The target is a bacterial helix-turn-helix transcriptional regulator of the ArsR family, or possibly one domain of it. Its binding site is a largely helical surface flanked by strands and loops, and the starting minibinder lies against it mainly through its own third helix.

Target sequence: MDFDKTKNYAREAEILKALGHPVRLKIVAGLLSETCNVKKIWECLELPQATVSQHLALLKSKGIIEGHRTGVEVFYTVISDDARRIVQAVFQLSNPL

Starting binder: HLEEIRNSLAPDERVAFDRFLELAEAPDLSEEVEADLMLASEDFFVAVYRRMDAEGEDEEQLEEFEAILAAAREAFNDLYDRWKARQ

This is the structural model for those sequences.
């Protein structure tokens, strides 16, 4: 096996670390099925706002999601193709056909 | 994670963070205040994560995140003061 010593995996590793939490996986998976406002995310997770806000901020800090304010609502979308592919692969493992 | 974040904060940052936590549980926030709180908390946590993960690599970027953290702290204090005035 040849290691490509010009490759830097730091970005991929940070995405994997960010997704390596059940709450954050659930957030990204839910957002892949639809764009959600933050209140819907709180309700689905049944977690305190501060806890959900912490997870959303971590995902945003790694470039996985982006928030958009529309009036009094804040919506989130998945913007990382790598994160999308990873979560889809995890779904295949959890929901085999 | 919240306790670890709180323990990493300076005293004035911790005061603002505790005010955020109280606001986040308040049942009587307007939708506009809730949106302002959410966005300010997002900025706050992003800046804290950058500080906690920083190994002293890029001082200019760290200064930018410290400014974002300070602005989020001021937003928490302002939202808290406005909320308390209506109690």
């Amino acid at each position: 096996m040849d290691f490509d010593k010009t490759k830097n995996y730091a970005r991929e590793a940070e995405i994997l670390k960010a997704l390596g939490h059940p709450v954050r996986l659930k957030i990204v998976a839910g957002l892949l099925s639809e764009t959600c406002n933050v209140k819907k995310i709180w309700e689905c997770l049944e977690l305190p706002q501060a806890t959900v806000s912490q997870h959303l901020a971590l995902l945003k800090s790694k470039g996985i999601i982006e928030g958009h304010r529309t009036g009094v609502e804040v919506f989130y979308t998945v913007i990382s193709d790598d994160a999308r592919r990873i979560v889809q692969a995890v779904f295949q493992l959890s929901n085999p056909l | 994670h919240l306790e670890e974040i709180r323990n990493s904060l300076a005293p004035d940052e911790r005061v603002a963070f505790d005010r955020f936590l109280e606001l986040a549980e308040a049942p009587d926030l307007s939708e506009e205040v809730e949106a302002d709180l959410m966005l300010a908390s997002e900025d706050f946590f992003v800046a804290v994560y950058r500080r906690m993960d920083a190994e002293g690599e890029d001082e200019e970027q760290l200064e930018e995140f410290e400014a974002i953290l300070a602005a989020a702290r001021e937003a928490f204090n302002d939202l808290y003061d406005r909320w308390k005035a209506r109690q």

All structures and binding effects described here are predicted by computation, not measured in a laboratory. Each trial is compared with the parent sequence, the best design up to that point.

## Trial 1: position 41

Q: What does S41N, in the binder's third helix, do?

A: It is predicted to be harmful. Binder Ser41 hydrogen-bonds to target Ser53, and with asparagine the complex cannot be modelled reliably. The longer side chain may not fit this close polar pairing.

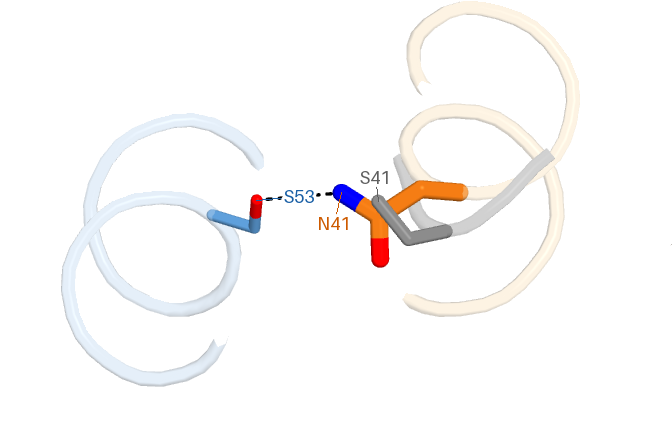
S41N beside target Ser53, with the old side chain in gray, the new one in orange and target residues in blue. In every panel, a dashed line is a polar contact in that particular model; some don't hold up in repeat predictions, and the text doesn't count them.

## Trial 2: positions 36, 38 and 41

Q: How does D36F+M38F+S41G, all in the third helix, fare?

A: It is inferior by the score. Binder Phe38 keeps methionine's packing against target Val38 and Ser53 and also reaches Leu56 and Tyr76. However, the binder loses Asp36's salt bridge to target Arg69, Ser41's hydrogen bond and some packing elsewhere. The lost polar contacts may outweigh the ring's added reach, though the mutations cannot be separated here.

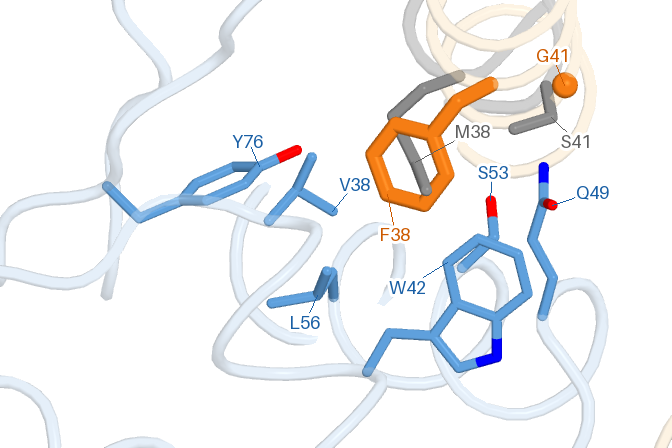
M38F and S41G with target Val38, Trp42, Gln49, Ser53, Leu56 and Tyr76.

## Trial 3: position 21

Q: What follows from L21I in the second helix?

A: The mutation is predicted to be harmless, with no real gain. Leucine and isoleucine both only graze target Ala50, so moving the branch point changes little.

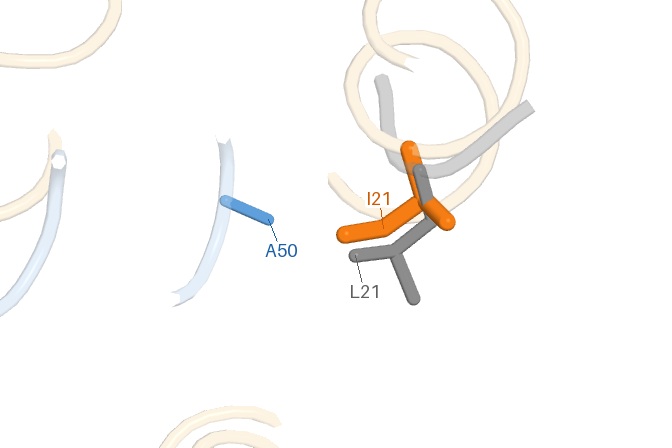
L21I near target Ala50.

## Trial 4: position 21

Q: And L21V?

A: The score is again about level. The smaller valine makes the same glancing contact with target Ala50, suggesting that this position contributes little to the interface.

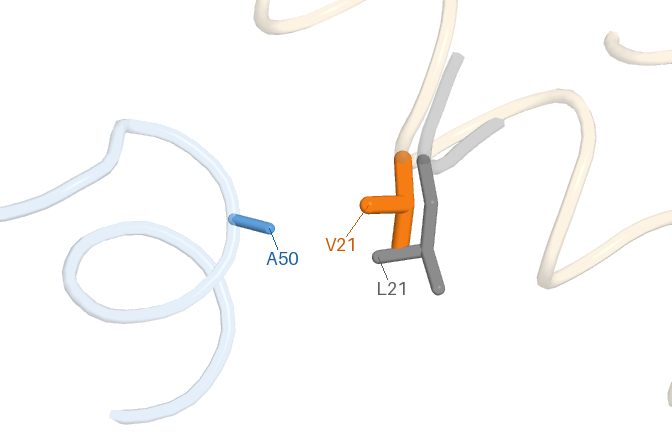
L21V near target Ala50.

## Trial 5: position 36

Q: What does D36F do on its own?

A: It is predicted to be very harmful. Binder Asp36 pairs with the positive charge of target Arg69, on a strand. Phenylalanine cannot form that salt bridge, and the variant has no dependable binding arrangement, so the charge pair probably helps locate the helix.

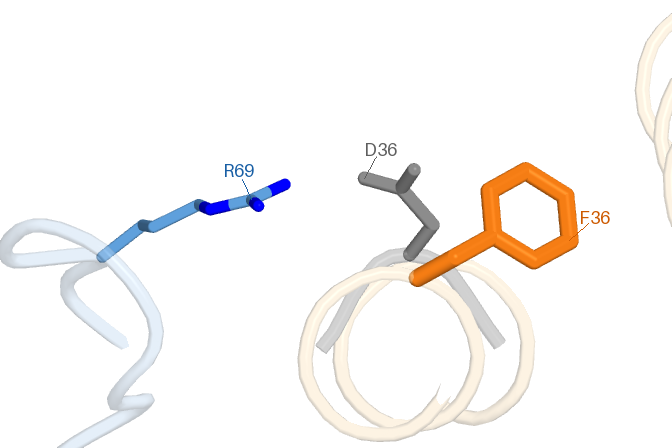
D36F, laid onto the earlier design's pose, with target Arg69.

## Trial 6: position 45

Q: How does F45A, in the third helix, compare with the parent sequence?

A: By the score it is far inferior. The ring of binder Phe45 lies across target Ser53, Gln54 and Ala57, and with alanine the binder's placement becomes uncertain. A methyl group is presumably too small to cover this patch.

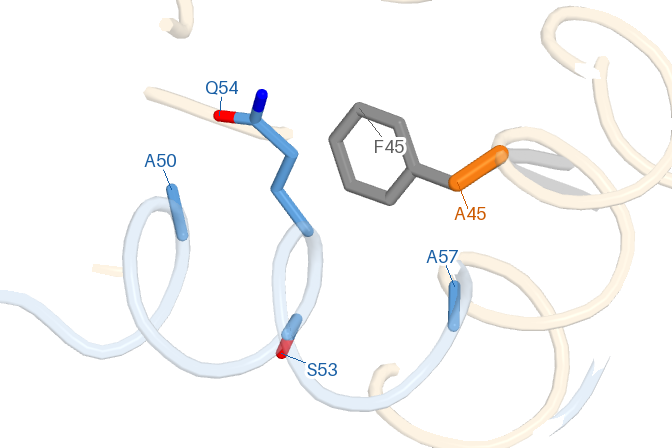
F45A with target Ala50, Ser53, Gln54 and Ala57.

## Trial 7: position 45

Q: What about F45I?

A: This one is predicted to be harmless, but no improvement. Binder Ile45 still rests on target Gln54 and Ala57, though not Ser53. Binder Glu42 gains packing on target Tyr76, while binder Tyr49 loses some contact with Gln54. Alongside F45A, this suggests a need for hydrophobic bulk that does not have to be aromatic.

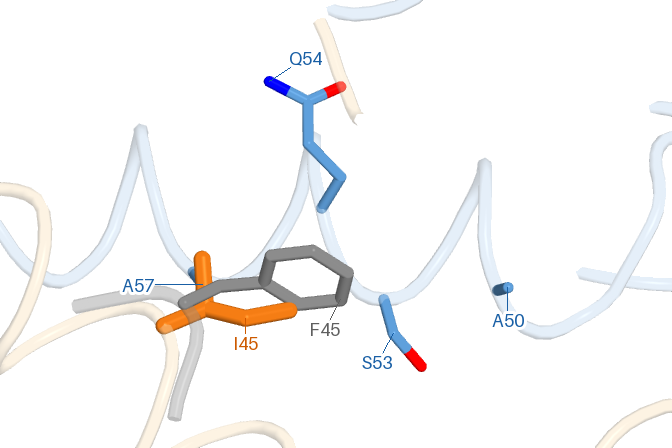
F45I with target Ala50, Ser53, Gln54 and Ala57.

## Trial 8: position 20

Q: What is the effect of F20Y in the second helix?

A: It is predicted to be helpful, and joins the parent sequence. Both rings pack against target Ala50. The added hydroxyl may suit the polar surroundings, but no new contact appears to explain the gain.

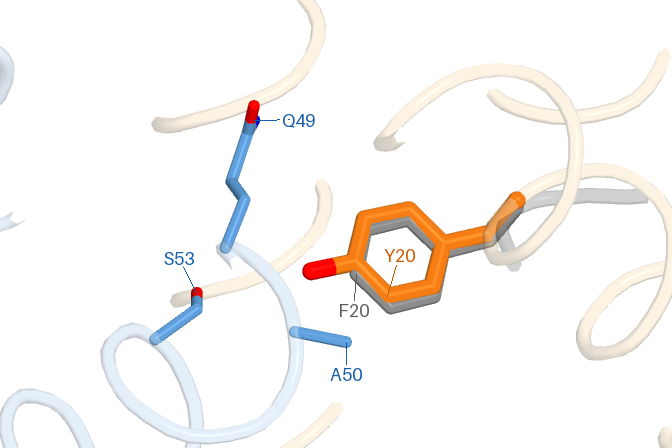
F20Y with target Gln49, Ala50 and Ser53.

## Trial 9: positions 36, 41 and 42

Q: How does the third helix respond to D36H+S41R+E42Q?

A: The combination is predicted to be very harmful, and gives no trustworthy model of the complex. It removes the binder acids that pair with target Arg69 and Lys60, and puts a long, positive arginine where serine meets target Ser53. Poorer charge matching and crowding are both plausible causes.

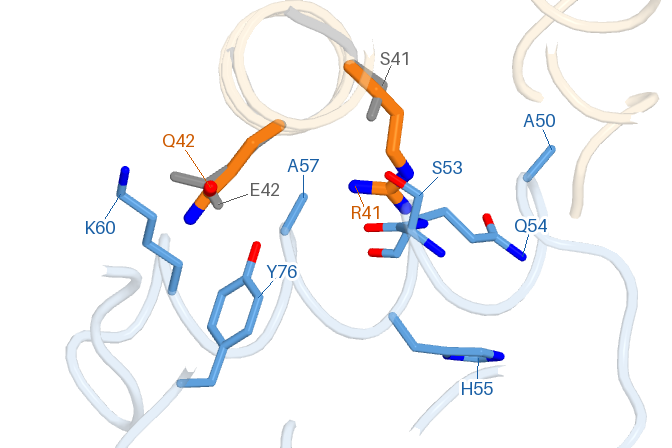
E42Q and S41R, laid onto the earlier design's pose, with target Ala50, Ser53, Gln54, His55, Ala57, Lys60 and Tyr76.

## Trial 10: position 37

Q: What comes of L37I in the third helix?

A: The variant is inferior by the score. Binder Leu37 has no consistent target contact, and isoleucine merely brushes target Gln49. Meanwhile, hydrogen bonds from binder Ser41 to target Ser53 and from binder His1 to target Gln54 disappear. Branching close to the backbone may disturb how the helix sits.

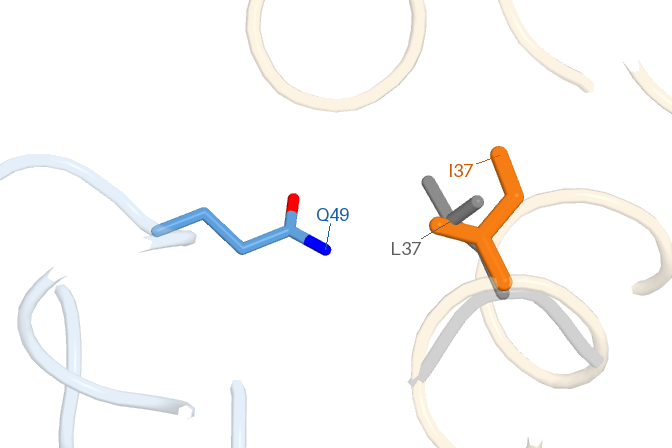
L37I near target Gln49.

## Trial 11: positions 33, 34 and 61

Q: How does V33A+E34Q+Q61D, spanning the third and fourth helices, fare?

A: It is superior by the score, and all three mutations are carried forward. Binder positions 33 and 61 make no lasting target contact before or after. Gln34 gives up glutamate's salt bridge to target Lys39 for a faint touch on Lys39 and Trp42, and binder His1 loses contact with target Gln54. These contacts do not explain the gain, and no single mutation can be credited.

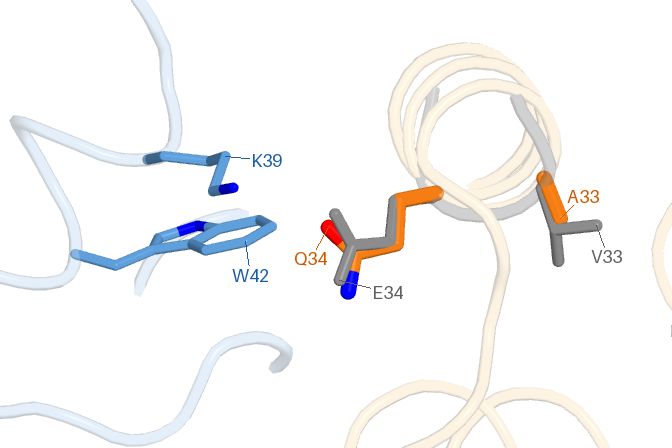
E34Q and V33A with target Lys39 and Trp42.

## Trial 12: position 62

Q: What does L62E do in the fourth helix?

A: It is predicted to be harmless and is not kept. Neither side chain engages the target, which probably explains why adding a charge matters so little.

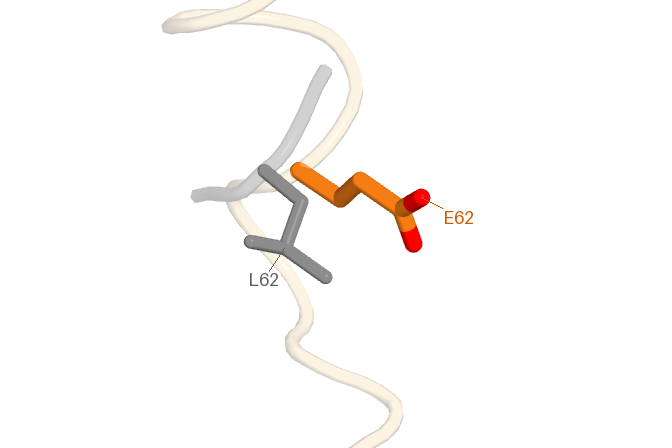
L62E, with no target residue close enough to be drawn.

## Trial 13: position 36

Q: How does D36E compare with the parent sequence?

A: It is inferior by the score. Glutamate keeps the negative charge but loses the salt bridge to target Arg69, and binder Arg50 loses a hydrogen bond to the backbone of target Ser61. Taken with D36F, this suggests that the position needs aspartate's length as well as its charge.

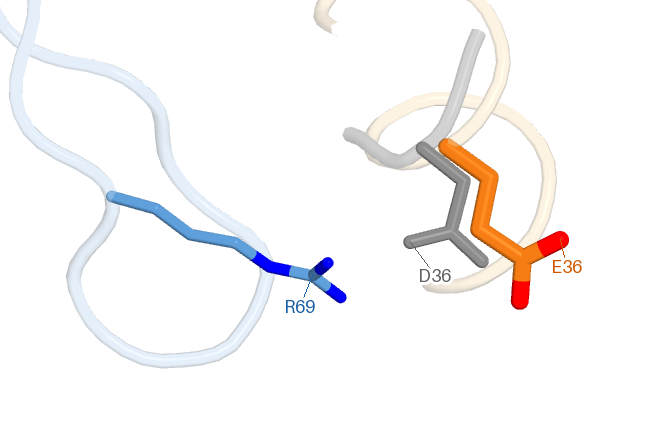
D36E with target Arg69.

## Trial 14: positions 20, 37 and 39

Q: What results from Y20F+L37M+L39E, across the second and third helices?

A: The set is predicted to be very harmful. Binder Phe20 still packs on target Ala50, and Met37, like leucine in this parent sequence, only skims target Gln49. Glu39 gains a salt bridge to target Arg69 but loses leucine's packing on Val74, and neighbouring contacts shift. Placing a charge beside that hydrophobic residue may be costly, but the set also undoes the helpful F20Y, so the cause is not isolated.

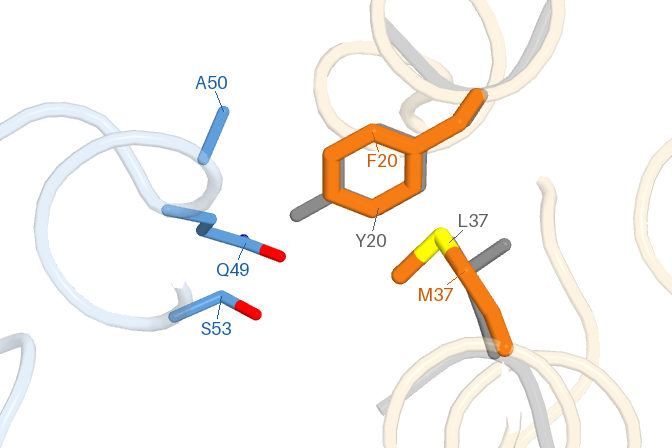
Y20F and L37M with target Gln49, Ala50 and Ser53.

## Trial 15: position 20

Q: What happens with Y20A?

A: By the score, the variant is far inferior. Alanine no longer reaches target Ala50, and binder Leu2 loses its contact there too. A new salt bridge from binder Asp43 to target Lys60 does not make up the difference. A large ring seems necessary for the second helix to lean on the target.

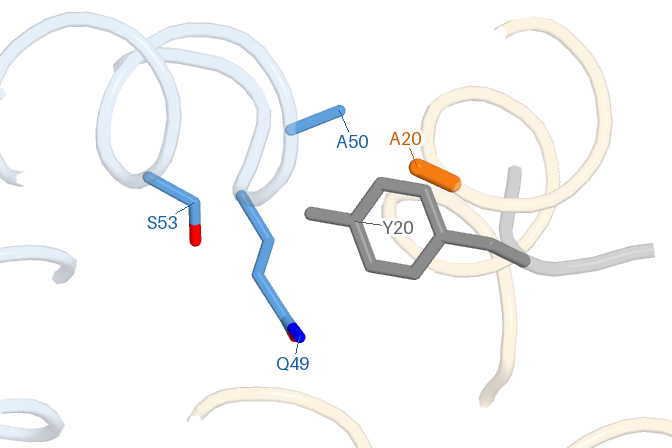
Y20A with target Gln49, Ala50 and Ser53.

## Trial 16: position 47

Q: What is the effect of A47L in the third helix?

A: It is predicted to be very helpful, and is kept. Neither alanine nor leucine holds a contact with the target, but other residues rearrange. Binder Tyr20 moves from target Ala50 to pack on and hydrogen-bond with Gln49, and binder Met38 gains target Trp42, while binder Leu2 and Ala24 lose contacts. The effect appears indirect: leucine favors helices and may improve the binder's own packing.

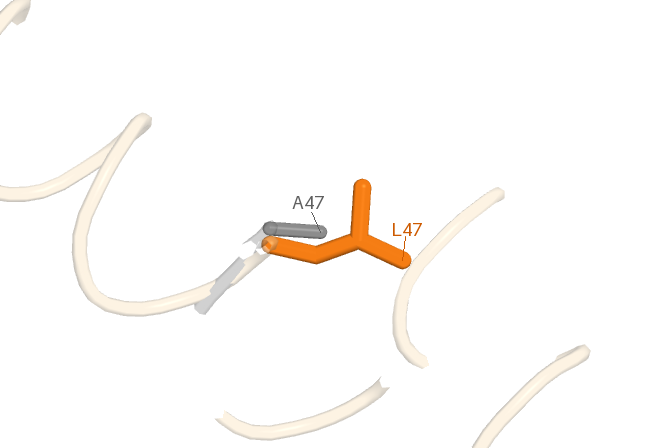
A47L, with no target residue close enough to be drawn.

## The final design

The best design carries F20Y+V33A+E34Q+A47L+Q61D. It is far superior to the start by the score, and its interface is predicted with confidence.

Final binder: HLEEIRNSLAPDERVAFDRYLELAEAPDLSEEAQADLMLASEDFFVLVYRRMDAEGEDEEDLEEFEAILAAAREAFNDLYDRWKARQ

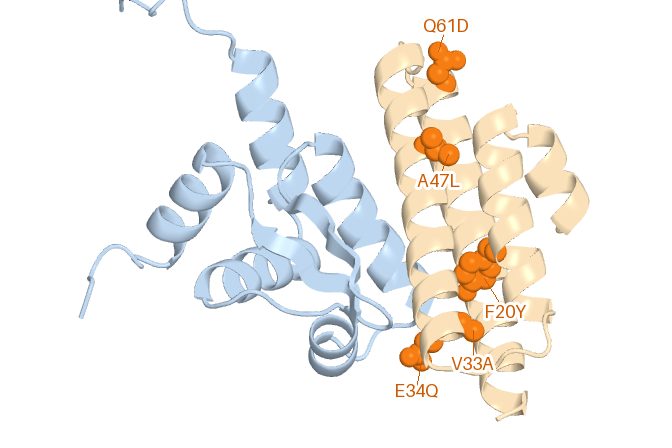
The whole final complex, with the target in pale blue, the binder in pale orange and side chains that differ from the start as orange spheres.

## What this target wants

The predictions favor a helix with hydrophobic side chains along the site. Binder position 45 needs bulk, phenylalanine or isoleucine, over target Gln54 and Ala57. In the final model, binder Met38 lies against target Val38 and Trp42, binder Leu39 against target Arg69 and Val74, and binder Tyr49 against target Gln54, Ala57 and Leu58.

Polar contacts appear to need a precise fit: aspartate at binder position 36 for target Arg69, and serine at 41 for target Ser53 and Gln49. Binder Glu31, Glu42 and Asp53 also meet target Lys39, Lys60 and Lys62, respectively, though none is tested alone.

Beside this helix, the predictions favor a ring at binder position 20, preferably tyrosine, and leucine over alanine at 47, away from the target. The fourth helix's Arg73, Phe76, Asn77 and Tyr80 add untested contacts, mostly around target Gln49 to Thr51. Binder positions 21 and 62 tolerate the substitutions tried.

The predictions argue against alanine at binder positions 20 and 45, replacing Asp36 even with glutamate, enlarging Ser41, and isoleucine at 37. Glutamate at 39 is suspect, although it appears only alongside other mutations.